An arginine on one strand of the target carries a positive charge into an otherwise largely acidic site, where glutamates and aspartates lie among the hydrophobic side chains of the neighboring helices and loops. The target is a DUF4258 domain-containing protein from Sphingomonadaceae, and the binder is a nanobody of 118 residues, numbered sequentially along its chain. All structures and binding outcomes described here come from computation, and none has been measured.

Target sequence: MIGTHYAVNAPMTNHALCRQQQRSIPQAVIDALLDFGERRPAGDGAESVYFTKRTWRRFASYVGVAVKGFERYRSCYVIEARDGTIVTAAFRH

Starting nanobody: QVQLVEYGGGSVQAGGYLRLSCVASGSLSSLYFMGWYRQAPGKERELVASIRSNGYTSYADSVKGRFTISRDNAKNTVYLQMNSLKPEDTAVYYCAAIPRFSYNVKYWGQGTQVTVSS

In silico complex, binder last:
Amino acid sequence: MIGTHYAVNAPMTNHALCRQQQRSIPQAVIDALLDFGERRPAGDGAESVYFTKRTWRRFASYVGVAVKGFERYRSCYVIEARDGTIVTAAFRH
Amino acid sequence: QVQLVEYGGGSVQAGGYLRLSCVASGSLSSLYFMGWYRQAPGKERELVASIRSNGYTSYADSVKGRFTISRDNAKNTVYLQMNSLKPEDTAVYYCAAIPRFSYNVKYWGQGTQVTVSS
């Protein structure tokens, strides 16, 4: 599903830039979001999964000093569909 | 590969209860999402309950307050407790899973029949 909207010769667009950001997010960050993140409704039964100060602190406690390599991903979020499908991983703002 | 096997289906009267089990052949730690789907004759398969590896659960509106999903990692098993059953709950119930590092369901059980008589 992810990546099927990229054509080899297509020019870069805002959607393509979002997809490129998504591919730059390590799987470990996505797993951390899914395990620790706060959830809120995102429409059509989907949920946004993201770090708050508290949930980031819990993640940091779990991984210890290794969290220093993850600080730039603190603003990442995931959109999870009702059926658990991961639709989007991106940076906030 | 993971295999999923459902147990606990059967026939009950309306207002009754059943507990379904889904036993995974691999470690549940390799699975992020476990869900129970159901399919009544002539209808599309629908997700009724799900649980994530961190224990977060969600339910279809039609079963909220009546069904409870839970997991027991030591037994590699996910349960669906179904209370206050209605004839509309009659369906084949399927267990499904999304493994870690995957974006969608990859494993399905064979299904177990639940029949609720009025």

In the starting model, CDR1 of the binder places Tyr32 against the target's Leu34 and Glu80, and Phe33 against its Asp83 and Gly84. CDR2 faces target residues Asp35, Arg39, Glu47 and Glu80, while CDR3 reaches Gln27, Asp35, Gly84 and Ile86. Each variant is made from the best design so far and compared with it.

When Tyr56Trp is put into CDR2 of the binder, predicted affinity for the target falls. Tyr56 lies against the target's Arg39 and Glu47 and hydrogen-bonds to the glutamate. The larger indole has no hydroxyl and may fit this charged pair poorly, but the variant cannot be placed reliably on the target, so its contacts are unknown.

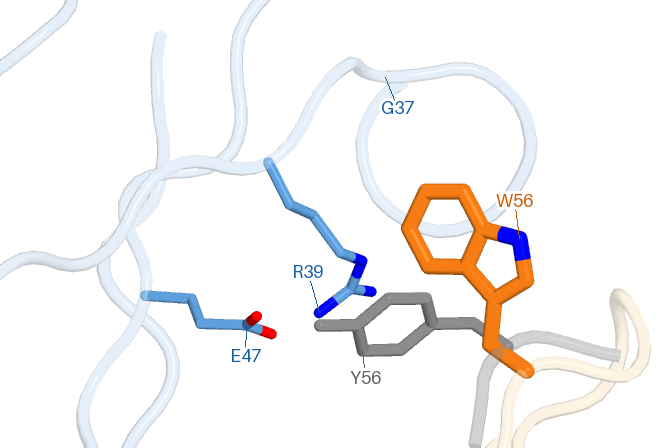
Tyr56Trp near target Gly37, Arg39 and Glu47, with the old side chain in gray, the new one in orange and target residues in blue. Dashes in these pictures mark polar contacts in a single prediction; the text counts only contacts that most of the models share.

The next mutation modeled is Tyr56Phe, and it appears to impair binding. The ring still rests on the target's Arg39 and Glu47, but the hydrogen bond to Glu47 is gone. Since only the hydroxyl has been removed, the result suggests that this charged patch needs a polar partner. Tyr56 stays.

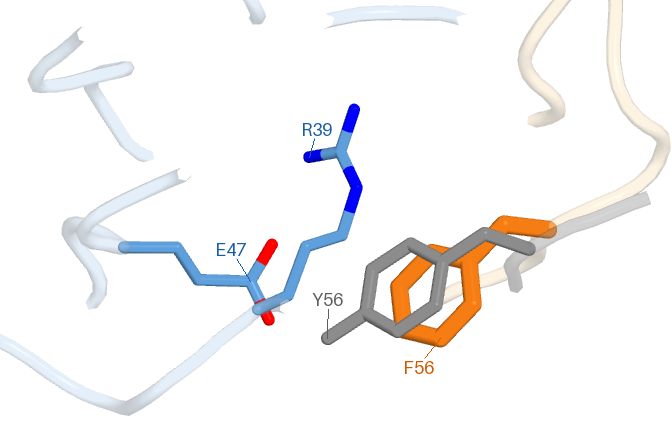
Tyr56Phe beside target Arg39 and Glu47.

Phe101Gly, within CDR3, favors binding in the prediction. The phenylalanine packs against the target's Gln27, which glycine only grazes, and the binder's Asn54 also stops packing on Asp35. These losses do not explain the gain, although a polar glutamine may be a poor partner for the ring, or glycine may let the loop settle more easily. The variant becomes the best design so far.

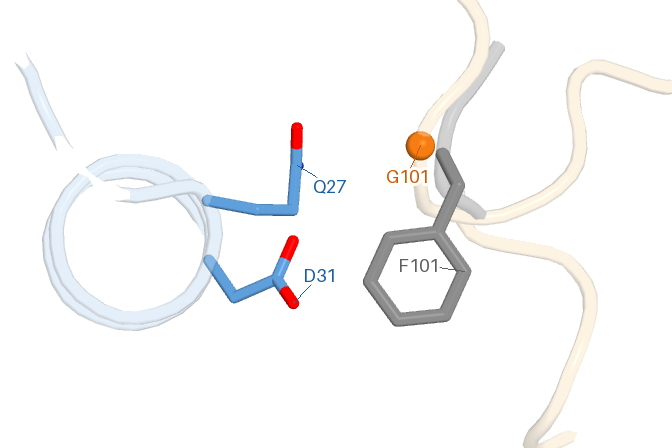
Phe101Gly near target Gln27 and Asp31.

With Asn104Thr in CDR3, predicted affinity holds. Asparagine makes only marginal contact with the target's Thr85, whereas threonine hydrogen-bonds to it. Such a bond may do little more than replace one with water, and the mutation is not carried forward.

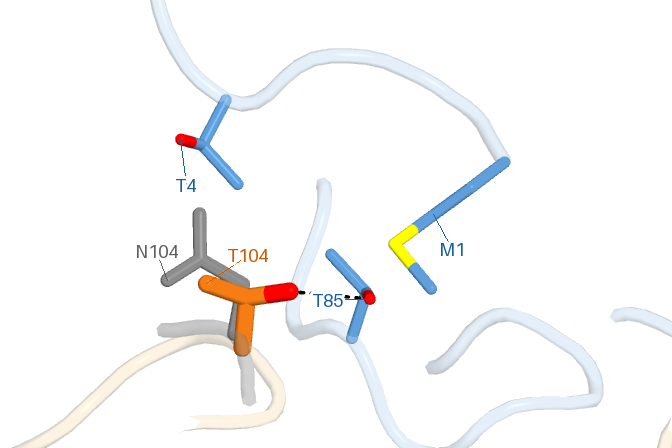
Asn104Thr with target Met1, Thr4 and Thr85.

Modeled in CDR1, Tyr32Met appears to weaken binding. Tyrosine packs on the target's Leu34 and Glu80 and hydrogen-bonds to Arg39 and Glu80; methionine makes neither bond and lies against Asp31 and Leu34. The whole binder shifts. Its Tyr37 gains a hydrogen bond to the Asp83 backbone and its Asn54 packs on Asp35, but Phe33 leaves Asp83, and Arg100 loses a salt bridge that it makes to Asp31 in the best design so far. A polar tip at position 32 probably helps to hold the pose.

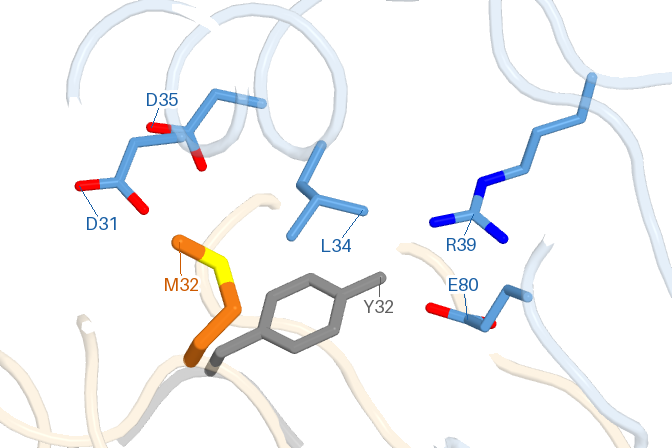
Tyr32Met among target Asp31, Leu34, Asp35, Arg39 and Glu80.

Arg52Tyr, within CDR2, strongly disfavors predicted binding. Arg52 forms a salt bridge with the target's Glu80, despite lying near the like charge of Arg39. No dependable pose emerges with tyrosine, so the loss of that charge pair is a plausible cause that cannot be confirmed from contacts.

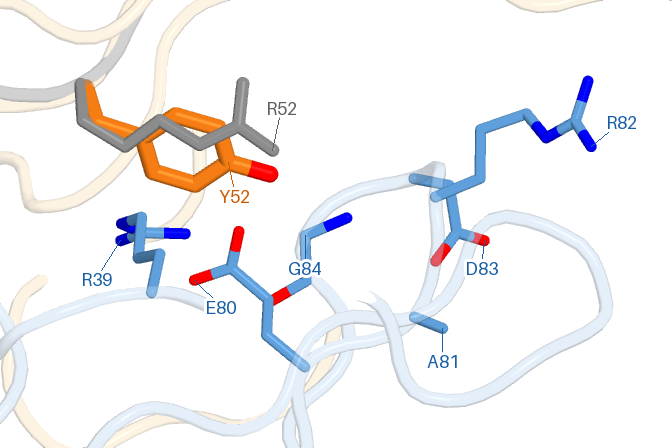
Arg52Tyr, with the variant laid onto the earlier design's pose, near target Arg39, Glu80 and Ala81 through Gly84.

When Ser102Phe is introduced into CDR3, computed affinity stays about the same. Serine and phenylalanine alike only brush the target's Ile86, so the added ring seems to find no surface to bury. Ser102 is retained.

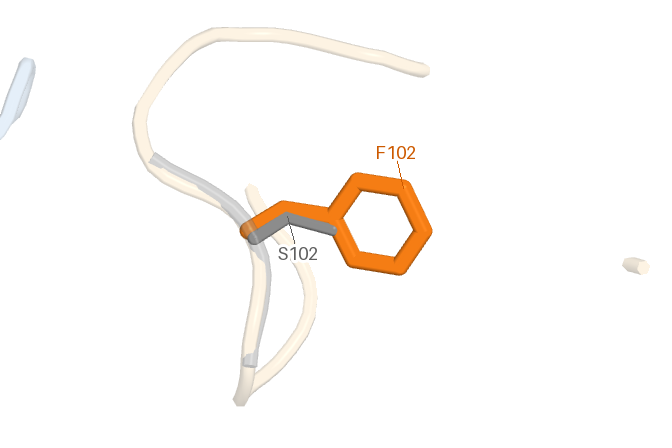
Ser102Phe, with no target residue close enough to be drawn.

The mutation modeled in this case is Met34Val, in CDR1, and it appears to enhance binding. Neither residue makes lasting contact with the target. Elsewhere, the binder's Asn54 regains its packing on Asp35 and its Arg100 loses the salt bridge to Asp31, an exchange that does not obviously account for the gain. The effect is presumably indirect, perhaps because the compact, branched valine alters how the neighboring Tyr32 and Phe33 are supported. It joins Phe101Gly in the best design so far.

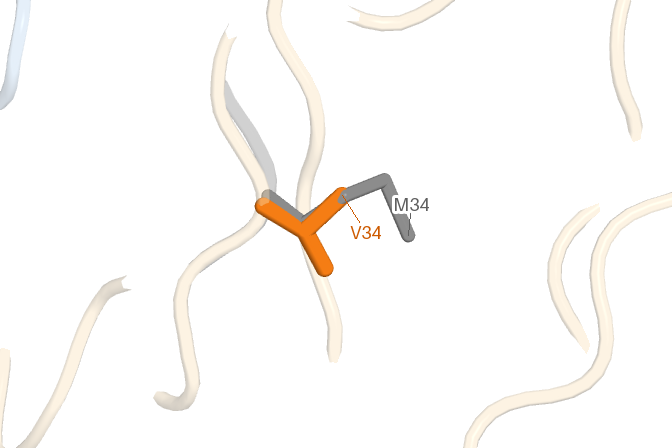
Met34Val, with no target residue near enough to be shown.

Tyr32Arg, within CDR1, favors predicted binding. Tyrosine's hydrogen bonds to the target's Arg39 and Glu80 give way to a salt bridge with Glu80 and a hydrogen bond to the backbone of Gly84. The arginine keeps the packing on Leu34 and extends it to Ile86, while the binder's Asn104 comes to rest on Thr85. Arginine seems to suit this mixed surface because its long stem can lie on hydrophobic side chains while its charged end meets the carboxylate. The mutation is carried forward with the other two.

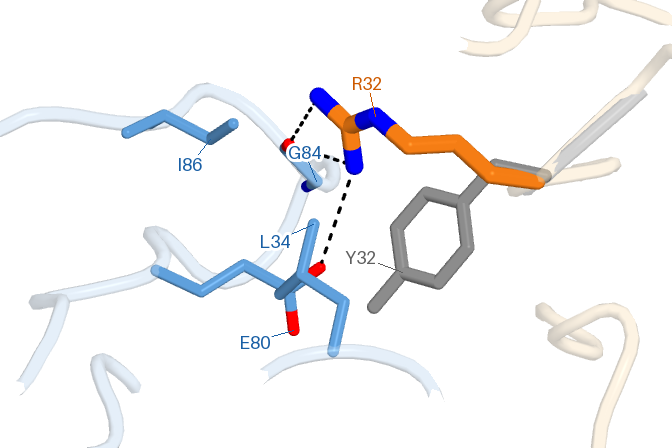
Tyr32Arg, with the old binder laid onto the new pose, among target Leu34, Glu80, Gly84 and Ile86.

With Arg32Trp put into this design, predicted affinity falls. Tryptophan packs broadly on the target's Leu34, Glu80, Gly84 and Ile86, but makes neither the salt bridge nor the backbone hydrogen bond. As with methionine, filling the space apparently does not substitute for polar pairing with Glu80, and Arg32 stays.

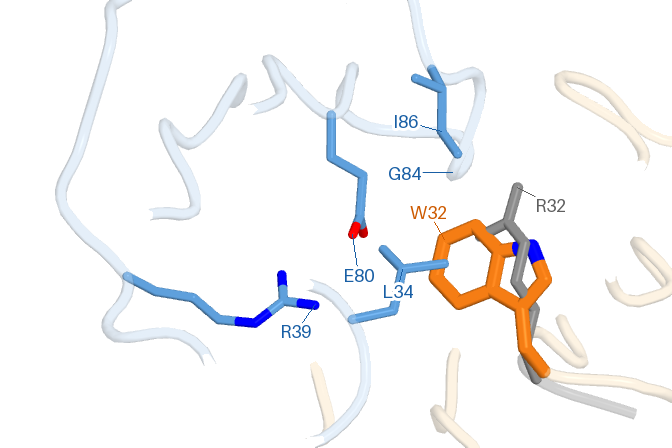
Arg32Trp with target Leu34, Arg39, Glu80, Gly84 and Ile86.

Phe33Leu, modeled at the adjacent CDR1 position, appears to impair binding severely. Phenylalanine lies on the target's loop at Asp83 and Gly84, which leucine scarcely reaches, and the binder's Ser53 loses its hydrogen bond to Asp35. Glycine leaves the backbone exposed, and a flat ring probably covers it better than a branched aliphatic side chain can.

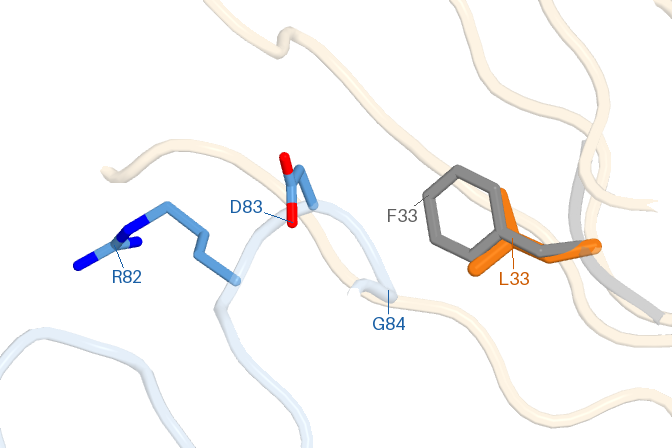
Phe33Leu beside target Arg82, Asp83 and Gly84.

Arg52Ala, within CDR2, weighs heavily against binding in the model. Alanine has no stable contact with the target, so both the salt bridge to Glu80 and the close approach to Arg39 disappear. A new backbone hydrogen bond between the binder's framework Leu47 and the target's Arg82 does not compensate. The attraction to Glu80 evidently outweighs any repulsion from Arg39.

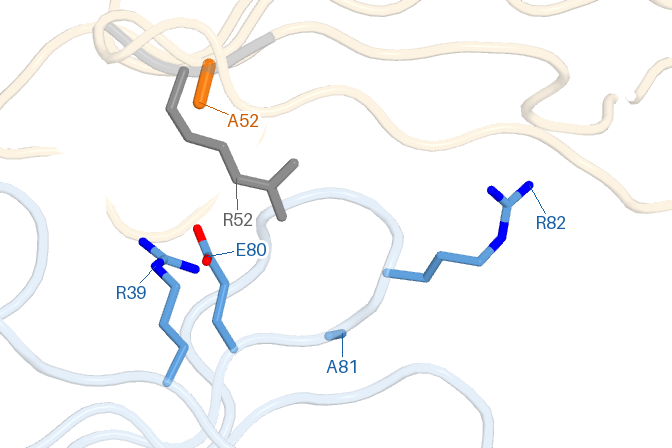
Arg52Ala near target Arg39, Glu80, Ala81 and Arg82.

When Phe33Asn is put into CDR1, predicted affinity drops. Asparagine keeps the packing on the target's Gly84 and trades the ring's packing on Asp83 for a hydrogen bond to its backbone. The binder's Tyr37 also packs on and hydrogen-bonds to Asp83, and its Ser50 bonds to the Arg82 backbone, but Ser53 lets go of Asp35 and Asn104 of Thr85. The new polar contacts may explain why the penalty is smaller than with leucine, yet the ring remains preferred.

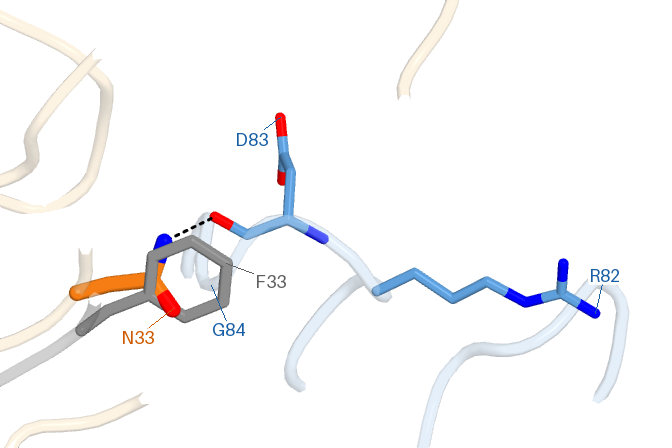
Phe33Asn beside target Arg82, Asp83 and Gly84.

In CDR2, the modeled mutation Asn54Asp appears to leave binding unaffected. Asparagine hydrogen-bonds to the backbone of the target's Leu34 and Asp35; aspartate gives up these bonds, still packs on Asp35 and forms a salt bridge with Arg39. The binder's Arg52 adds hydrogen bonds to the backbone of Ala81 and Arg82, and its Leu47 gains a backbone bond to Arg82. Gains and losses seem to balance, and Asn54 is kept.

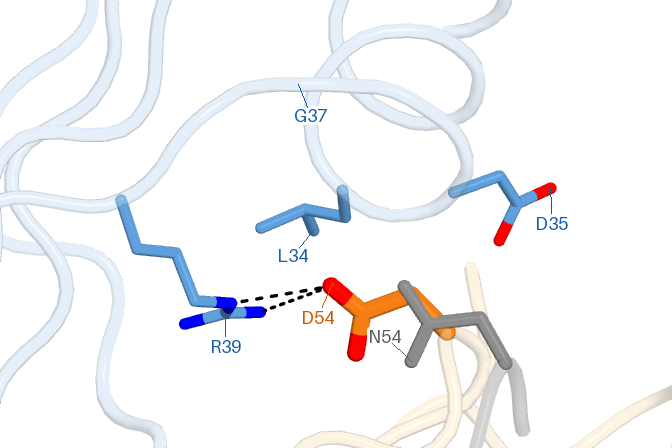
Asn54Asp with target Leu34, Asp35, Gly37 and Arg39.

Tyr103Met, within CDR3, has a neutral influence on predicted binding. Both residues pack on the target's Ile86 and form the same backbone-to-backbone hydrogen bond with it. That bond uses no side-chain atoms, and methionine apparently supplies enough hydrophobic surface in place of the ring. The tyrosine remains.

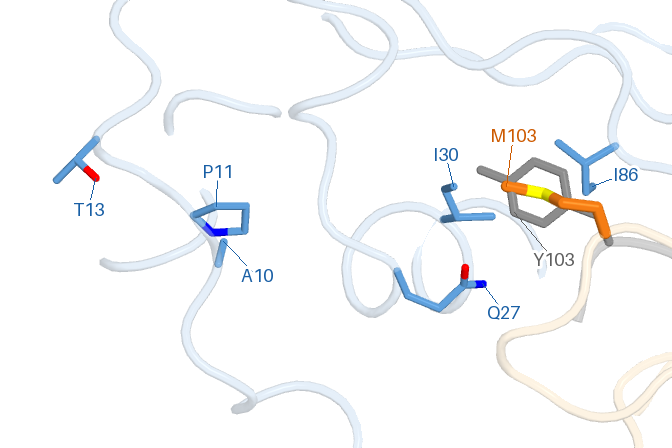
Tyr103Met among target Ala10, Pro11, Thr13, Gln27, Ile30 and Ile86.

With Arg52Pro in CDR2, predicted affinity falls sharply. Proline loses the salt bridge to the target's Glu80 and makes no persistent contact of its own. The binder's Leu47 again gains a backbone bond to Arg82, but Asn54 loses its hydrogen bonds to the Leu34 and Asp35 backbone, and Tyr56 its bond to Glu47. Proline may distort the loop, though the missing positive charge is what all three substitutions at this position share.

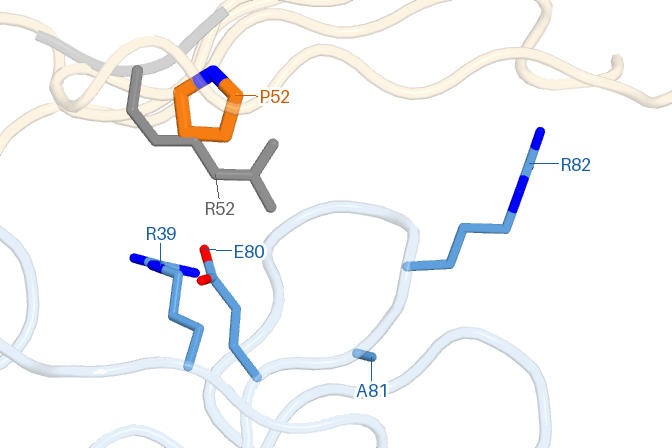
Arg52Pro near target Arg39, Glu80, Ala81 and Arg82.

What is modeled here is Tyr56Asp, in CDR2, and it appears to leave binding about the same. Aspartate replaces the ring's packing and its hydrogen bond to the target's Glu47 with a salt bridge to Arg39. The binder's Arg52 now packs on Glu80 and bonds to the Ala81 backbone, Leu47 gains a backbone bond to Arg82, and Asn54 loses its bond to the Asp35 backbone. Read alongside phenylalanine and tryptophan, this suggests that a polar partner for either Glu47 or Arg39 matters more than a ring. The mutation is not adopted.

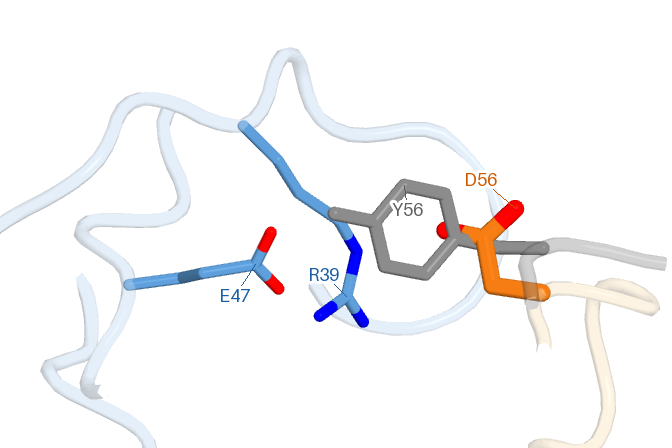
Tyr56Asp beside target Arg39 and Glu47.

The best design overall carries Tyr32Arg/Met34Val/Phe101Gly. Its interface is modeled with confidence, and it is predicted to bind far better than the starting nanobody.

Final nanobody: QVQLVEYGGGSVQAGGYLRLSCVASGSLSSLRFVGWYRQAPGKERELVASIRSNGYTSYADSVKGRFTISRDNAKNTVYLQMNSLKPEDTAVYYCAAIPRGSYNVKYWGQGTQVTVSS

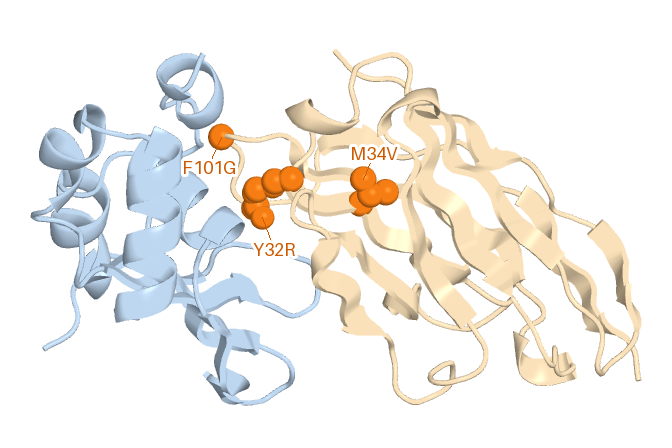
The final complex, with the target in pale blue, the binder in pale orange and the side chains that differ from the start as orange spheres.

Against this target, the predictions favor above all a positive charge directed at Glu80, supplied by arginines at binder positions 52 and 32, the latter also lying across the target's Leu34 and Ile86. They favor a flat aromatic ring at binder position 33, over the Asp83–Gly84 loop, and a polar side chain at 56, either tyrosine for the target's Glu47 or aspartate for its Arg39. Binder position 54 accepts asparagine or aspartate, and 103 accepts tyrosine or methionine with its backbone paired to Ile86. Valine at 34 and glycine at 101 are preferred for reasons the contacts leave open, whereas the changes tried at 102 and 104 bring no predicted gain. The substitutions to avoid, on this evidence, are those that remove the charge at 52, replace the ring at 33 with leucine or asparagine, or leave a largely hydrophobic side chain at 32 or 56 facing the target's charged residues.